Target, the copper chaperone PCu(A)C from Actinomycetota: MMKRNMKLKSIAVVAVLTIAFTSCSSDSESTTEESDATVETEVASTEVAAEATITVEDAWARTSPMDATVGAAYMNITSSADDALVGASVDTSVAMMTQVHETTTAADGSMGMQEIKSLPLLAGVKTELKPGGYHVMMMKLVKPLVVGETVSITLTFESGSTQIVEVPVLEEAP

Starting binder, a 65-residue minibinder: SKEEYYKFIKELKKLAKEIKKDKGKGLSEEEIKEKFFMVYIAFGAPDDYEKFLIKIMRKFLKKAK

Modelled complex:
């Protein structure tokens, strides 16, 4: 890899071969052409759906007792484009602070968790937030989380998109 | 399960011991509660374990005073 050699012969100087390769690289494989046709069709005809789609499924929050100062919510997130979950919030009538957390295991086997600033979302891949893994942590709860209620959680993504999710409080995953 | 229950109780007692040692000095009651609930959430415990968490946590907080 010649990062300092961008001006080298193999990429910069041979304009004639570049012209031939640009023609070849655009049509060299039938599966590639099918992919290019799909991409070209999407670029040319999909102006109606201009932005990535983020889908949140199976969202739920666990119940909390009266003494609880923290709560947790879980969900499955799929984005049509590469993105990342970078924040979560709830109304201050629910909790004063909300973070995305990951469950950790210390060297001595002790369970813990830590805030993560970014949870990668790979295009088309379902990313699970579940008990014992990633979760939305609601901190400094103002009131208990009770079965039959919903919590409105606003998710913020690296792309700048936001999603408001109505999260039911349940005793177990839907 | 019986094994899952004992593992959960072991984690809570391990936390209690660590707080009592040196890390408990200067922590507020709210901070201590947060640590117990964080173990509960990290363990992925079923909701019916909540009562065991509360019993152990409250017992610890009484002794810490």
């Amino acid at each position: 890899m010649m990062k300092r050699n961008m001006k080298l012969k193999s990429i910069a100087v041979v304009a004639v071969l570049t012209i031939a390769f640009t023609s070849c690289s655009s049509d060299s494989e039938s599966t590639t052409e099918e992919s290019d046709a799909t991409v070209e069709t999407e670029v040319a005809s999909t102006e109606v759906a201009a932005e990535a789609t983020i889908t949140v499924e199976d969202a739920w929050a666990r119940t909390s007792p009266m003494d609880a100062t923290v709560g947790a919510a879980y969900m499955n997130i799929t984005s049509s484009a590469d993105d990342a979950l970078v924040g979560a919030s709830v109304d201050t009538s629910v909790a004063m602070m909300t973070q995305v957390h990951e469950t950790t295991t210390a060297a001595d086997g002790s369970m813990g968790m830590q805030e993560i600033k970014s949870l990668p979302l790979l295009a088309g891949v379902k990313t699970e937030l579940k008990p014992g893994g990633y979760h939305v942590m609601m901190m400094k709860l103002v009131k208990p989380l009770v079965v039959g209620e919903t919590v409105s959680i606003t998710l913020t993504f690296e792309s700048g998109s936001t999603q408001i999710v109505e999260v039911p409080v349940l005793e177990e995953a839907p | 399960s019986k094994e899952e229950y004992y593992k959960f109780i072991k984690e809570l007692k391990k936390l209690a011991k660590e707080i009592k040692k040196d890390k408990g000095k200067g922590l507020s009651e709210e901070e201590i509660k947060e640590k117990f609930f964080m173990v509960y959430i990290a363990f992925g415990a079923p909701d019916d374990y909540e009562k065991f968490l509360i019993k152990i946590m409250r017992k610890f907080l009484k002794k810490a005073k």

The site centred on a largely nonpolar patch of the target's strands, including V70, G71, A72, M113, H135 and M137, with R62 and the P65 loop nearby. The binder's second helix lay across the patch, its first approached target D108, and its third met target R62 and P65. All structures and binding outcomes here were computed, and none was measured.

The predicted verdict on the first mutant, E18->D + Y40->L + I41->E, was reduced binding. No reliable bound arrangement emerged. Binder E18 had sat near the like-charged target D108, Y40 had hydrogen-bonded to target R62, and I41 had filled the nonpolar patch. Leucine cannot make that bond and glutamate is costly to bury, so either could have contributed. The start remained the working design.

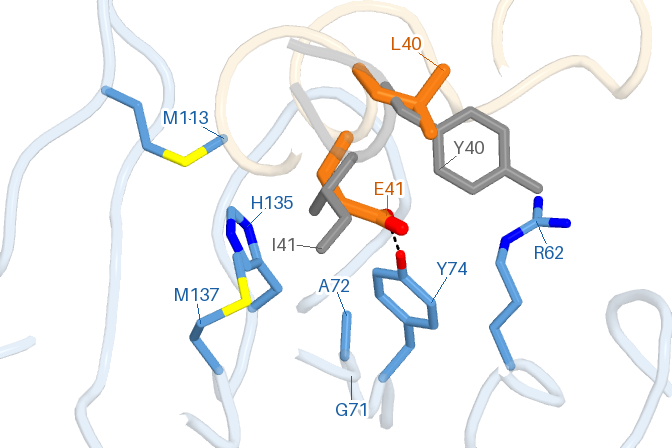
I41->E and Y40->L near target R62, M113 and M137, with old side chains gray, new ones orange and target residues blue. Here and below, any dashes link polar atoms that lie close in one sampled model; the description keeps to bonds found in a majority of the models.

For predicted binding, K33->N + E34->K + F37->Y was detrimental. Binder K33 had only grazed the target, but E34 had rested on target V70, and F37 on target P65, A68 and V70. The mutant had no dependable placement, perhaps because of the reversed charge or a hydroxyl added among nonpolar neighbours.

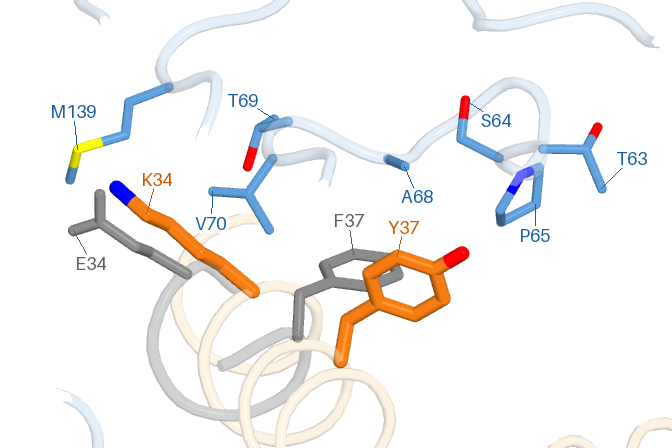
F37->Y and E34->K near target P65, A68 and V70.

In the modelled complex, M38->K + G44->T + D47->V bound about as favorably as the working design. K38 kept contact with target M113 but lost M137, and loop position 44 stayed peripheral. V47 gave up a salt bridge to target R62 while still touching E171. The binder shifted and its I41 backbone gained a hydrogen bond to target R62, possibly offsetting the losses. The mutant was not kept.

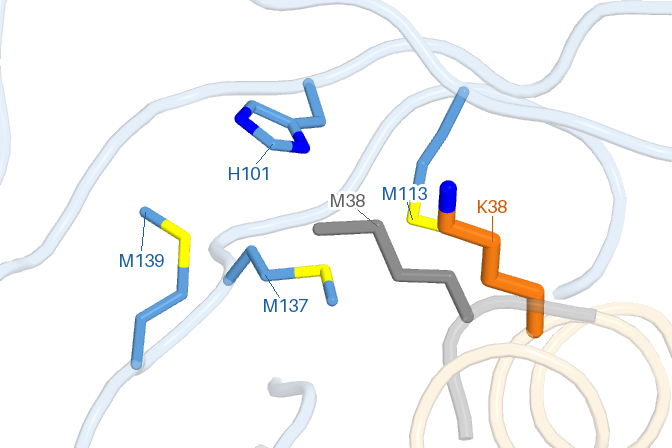
M38->K near target M113 and M137.

A16->E + D47->V + R58->Y raised the predicted affinity and became the working design. Position 16 made no lasting target contact either way. V47 lay against target T63 and E171, placing an uncharged side chain beside that acid. Y58 hydrogen-bonded to target D67, which arginine had not steadily reached. Since D47->V had also appeared in a neutral mutant, the tyrosine was a plausible, unproven contributor.

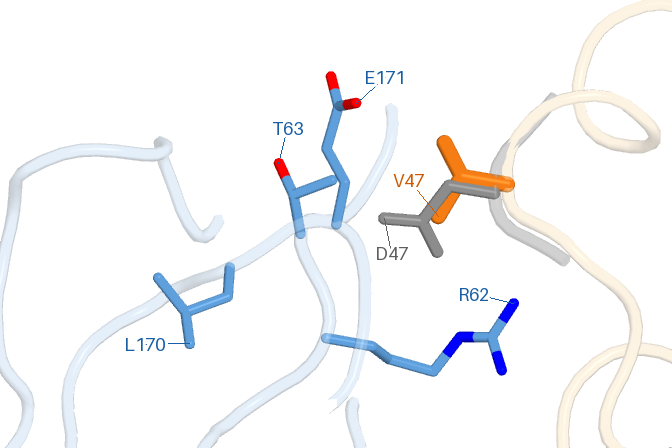
D47->V near target R62, T63 and E171.

E34->Y + E50->D + Y58->F was flagged for a large drop in predicted affinity. Its position on the target was uncertain. Phenylalanine lacked the hydroxyl that had bonded to target D67, aspartate shortened the side chain resting on target P65, and tyrosine added bulk where E34 had skimmed target T69 and V70.

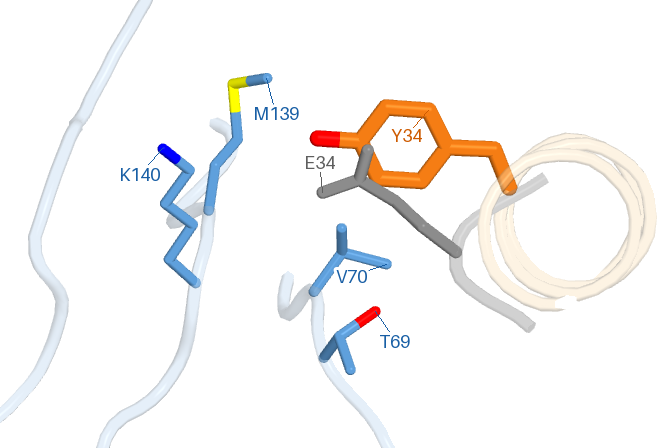
E34->Y near target T69 and V70.

With E34->V + Y40->I on the binder, computed binding fell far below the working design's. No clear docking was found. Isoleucine could not replace the hydrogen bond from Y40 to target R62, and both new residues were beta-branched, which may have weakened helix 2.

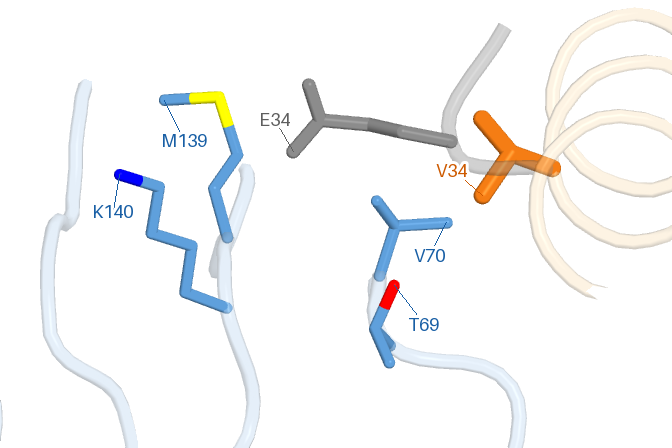
E34->V near target T69 and V70.

The computed verdict on E34->D + Y40->R + E50->A was greatly reduced binding. The complex was again ill-defined. Arginine at 40 would have faced the like-charged target R62, while the shorter residues at 34 and 50 offered less reach toward target V70 and P65.

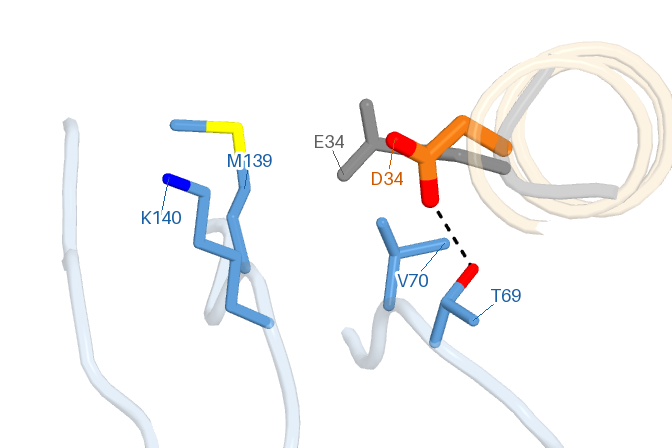
E34->D near target T69 and V70.

For modelled binding, E11->L + K14->V + F37->L was strongly detrimental. Binder E11 had touched target M111, K14 had hydrogen-bonded to target S110, and F37 had covered target P65, D67 and A68. The mutant found no settled position, possibly for want of polar groups on helix 1 or of the broad ring at 37.

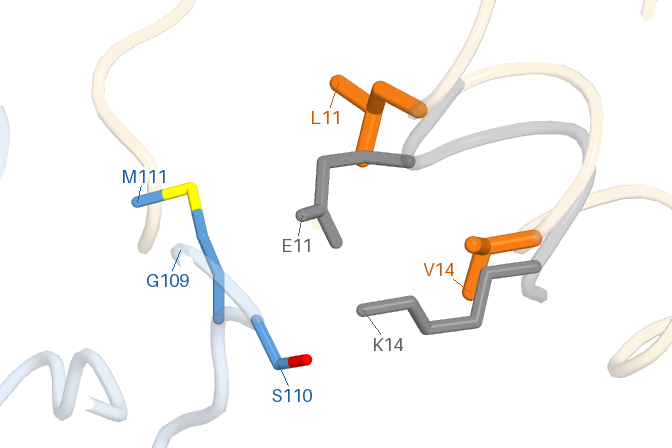
K14->V and E11->L, laid onto the earlier design's pose, near target S110 and M111.

In the predicted complex, A42->N + G44->E bound far less favorably than the working design. Both original residues were tiny and made only glancing contacts, A42 near target M111 to M113 and G44 near target R62, P131 and G132. With no trustworthy arrangement to inspect, crowding or a strained binder loop remained conjecture.

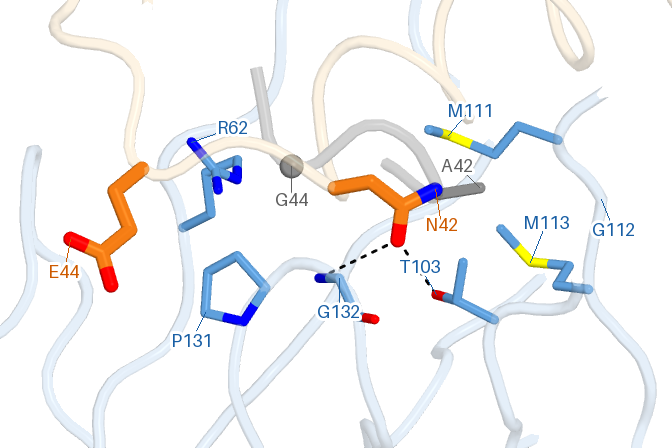
A42->N and G44->E near target R62, G112 and G132.

I41->M + E50->D + Y58->D lowered the predicted affinity. The binder shifted, and M41 reached target R62 and A72, with a backbone hydrogen bond to Y74, but left M113 and H135. Neither aspartate held a lasting contact, so the grip on target P65 and D67 loosened. New contacts from binder Y40, A42 and F43 apparently did not compensate.

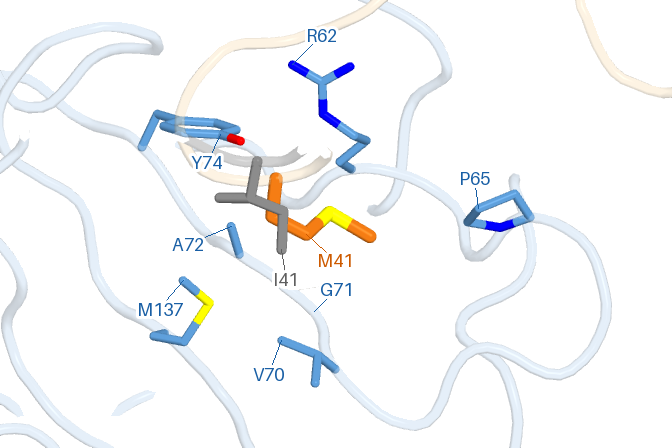
I41->M near target R62, V70, Y74 and M137.

E11->N + K14->R + E34->P was flagged for a steep fall in computed affinity. No convincing complex formed. The first two substitutions altered the reach of side chains that had met target M111 and S110. Proline, lacking a backbone amide hydrogen, may have disrupted helix 2, however lightly E34 had touched the target.

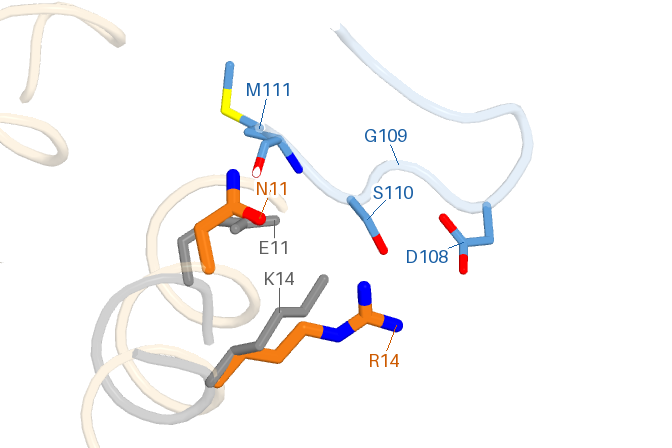
K14->R and E11->N, laid onto the earlier design's pose, near target S110 and M111.

With I41->T + A42->V on the binder, predicted binding was sharply down. The placement became unreliable. Threonine offered less nonpolar surface to target V70, M113 and M137 than isoleucine had, and valine may have been too bulky beside target G112.

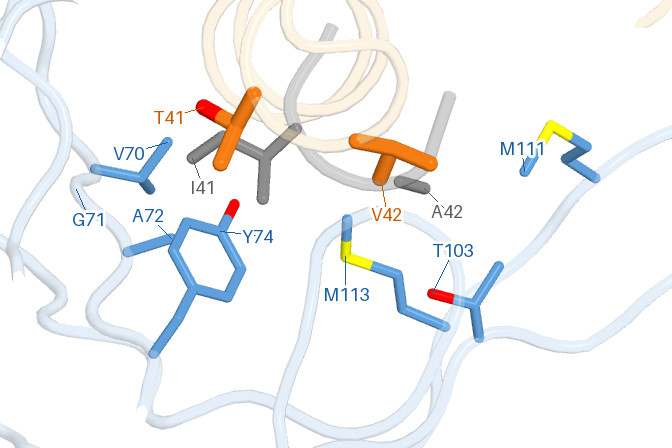
I41->T and A42->V near target V70, M111 and M113.

The predicted verdict on E11->Q + I54->L was greatly improved binding, and this mutant became the working design. E11 had simply rested on target M111, whereas Q11 hydrogen-bonded to the backbone of target G109 and M111 and lay against S110 and M111. Glutamine's amide can donate hydrogen bonds, which a charged glutamate cannot. Position 54 touched target P65 before and after, making Q11 the likelier source of the gain, though it was not tested alone.

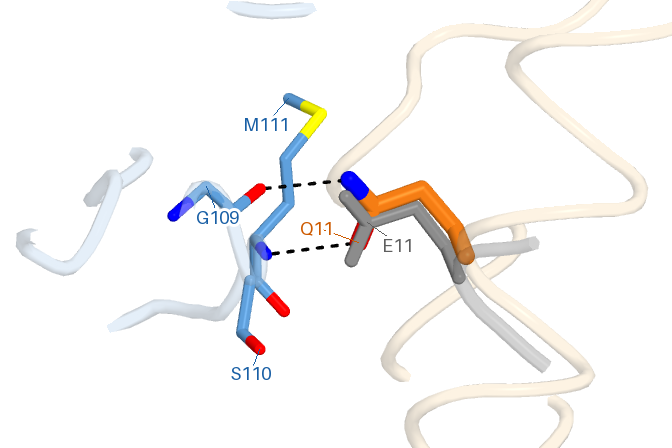
E11->Q near target G109, S110 and M111.

For computed binding, K14->L + M38->R + F43->V was beneficial, and all three were carried forward. L14 stayed against target S110 but lost lysine's hydrogen bond to the target D108 backbone. R38 kept target M113 and M137, presumably through its aliphatic stem, and left V70. The smaller V43 drew back from target M111, which binder A42 now contacted. These contacts did not clearly explain the gain.

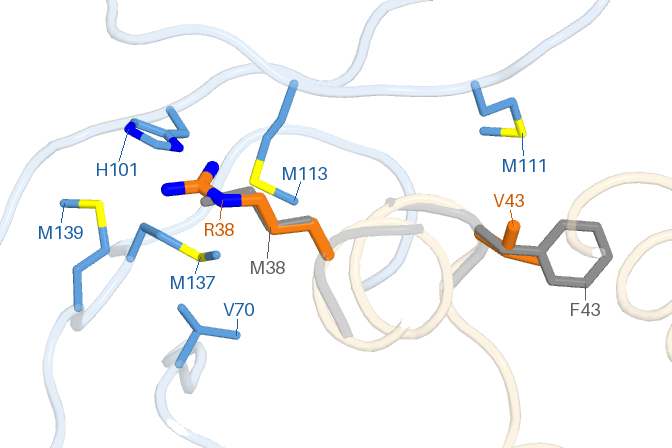
M38->R and F43->V near target M111, M113 and M137.

In the modelled complex, K7->M + A45->Y + E50->K bound much less favorably than the working design. Its docking was unresolved. K7 had only brushed target M111, but the A45 backbone had hydrogen-bonded to target R62, and E50 had rested on target P65. A large ring may have disturbed that bond, and lysine may have brought positive charge too near the target's arginine.

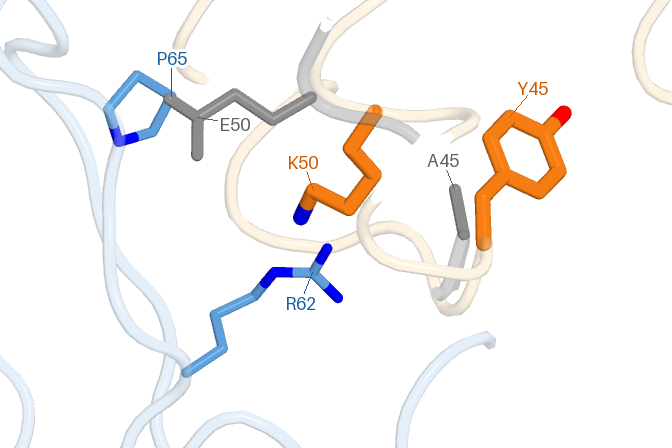
E50->K and A45->Y, laid onto the earlier design's pose, near target R62 and P65.

L14->A + E50->D + Y58->W greatly lowered the predicted affinity. A14 lost touch with target S110, and W58 merely grazed target D67 without the hydrogen bond. D50 kept target P65 and gained a salt bridge to R62, yet that attractive-looking contact did not rescue the mutant.

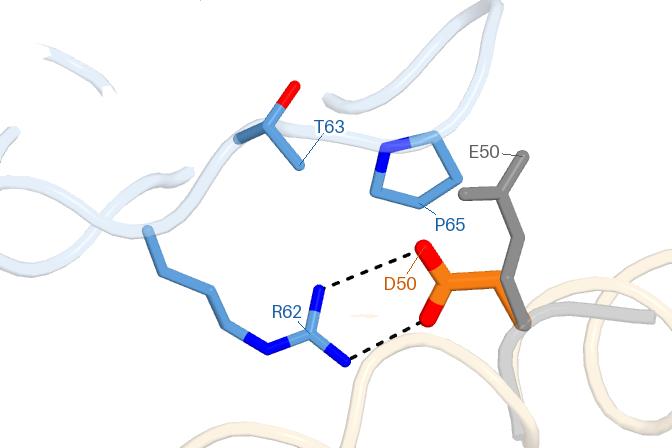
E50->D near target R62, T63 and P65.

The best design combined E11->Q + K14->L + A16->E + M38->R + F43->V + D47->V + I54->L + R58->Y. It was predicted to bind far better than the start, with a confidently modelled interface.

Final binder: SKEEYYKFIKQLKLLEKEIKKDKGKGLSEEEIKEKFFRVYIAVGAPVDYEKFLLKIMYKFLKKAK

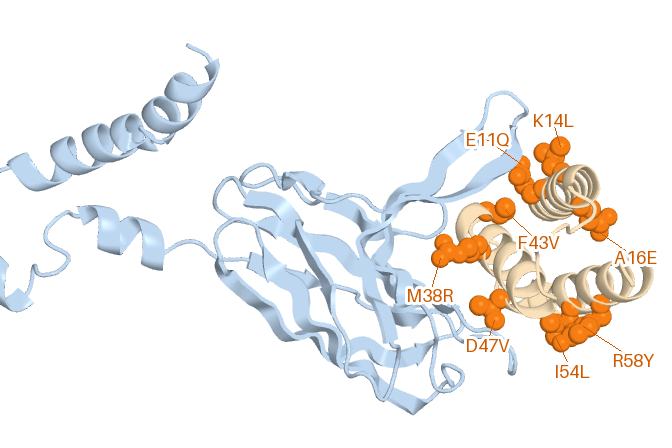
The final complex, with the target pale blue, the binder pale orange and side chains that differ from the start as orange spheres.

For this target, the predictions favored a nonpolar centre on helix 2: isoleucine at 41 on the strand patch, phenylalanine at 37 against the target's P65 loop, a long side chain at 38 over target M113 and M137, and a small alanine at 42. Around it, they favored neutral hydrogen-bonding side chains: glutamine at 11 for the target's G109 and M111 backbone, tyrosine at 40 for target R62, and tyrosine at 58 for target D67. The binder's backbone at A45 also held target R62, while L14, V47, E34 and E50 supplied packing at the edges.

The predictions disfavored polar residues at 41, replacing either of those tyrosines, extra bulk at 42 or 45, and changing the glutamates at 34 and 50. Every substitution was tested in combination, so these preferences are inferences about individual positions.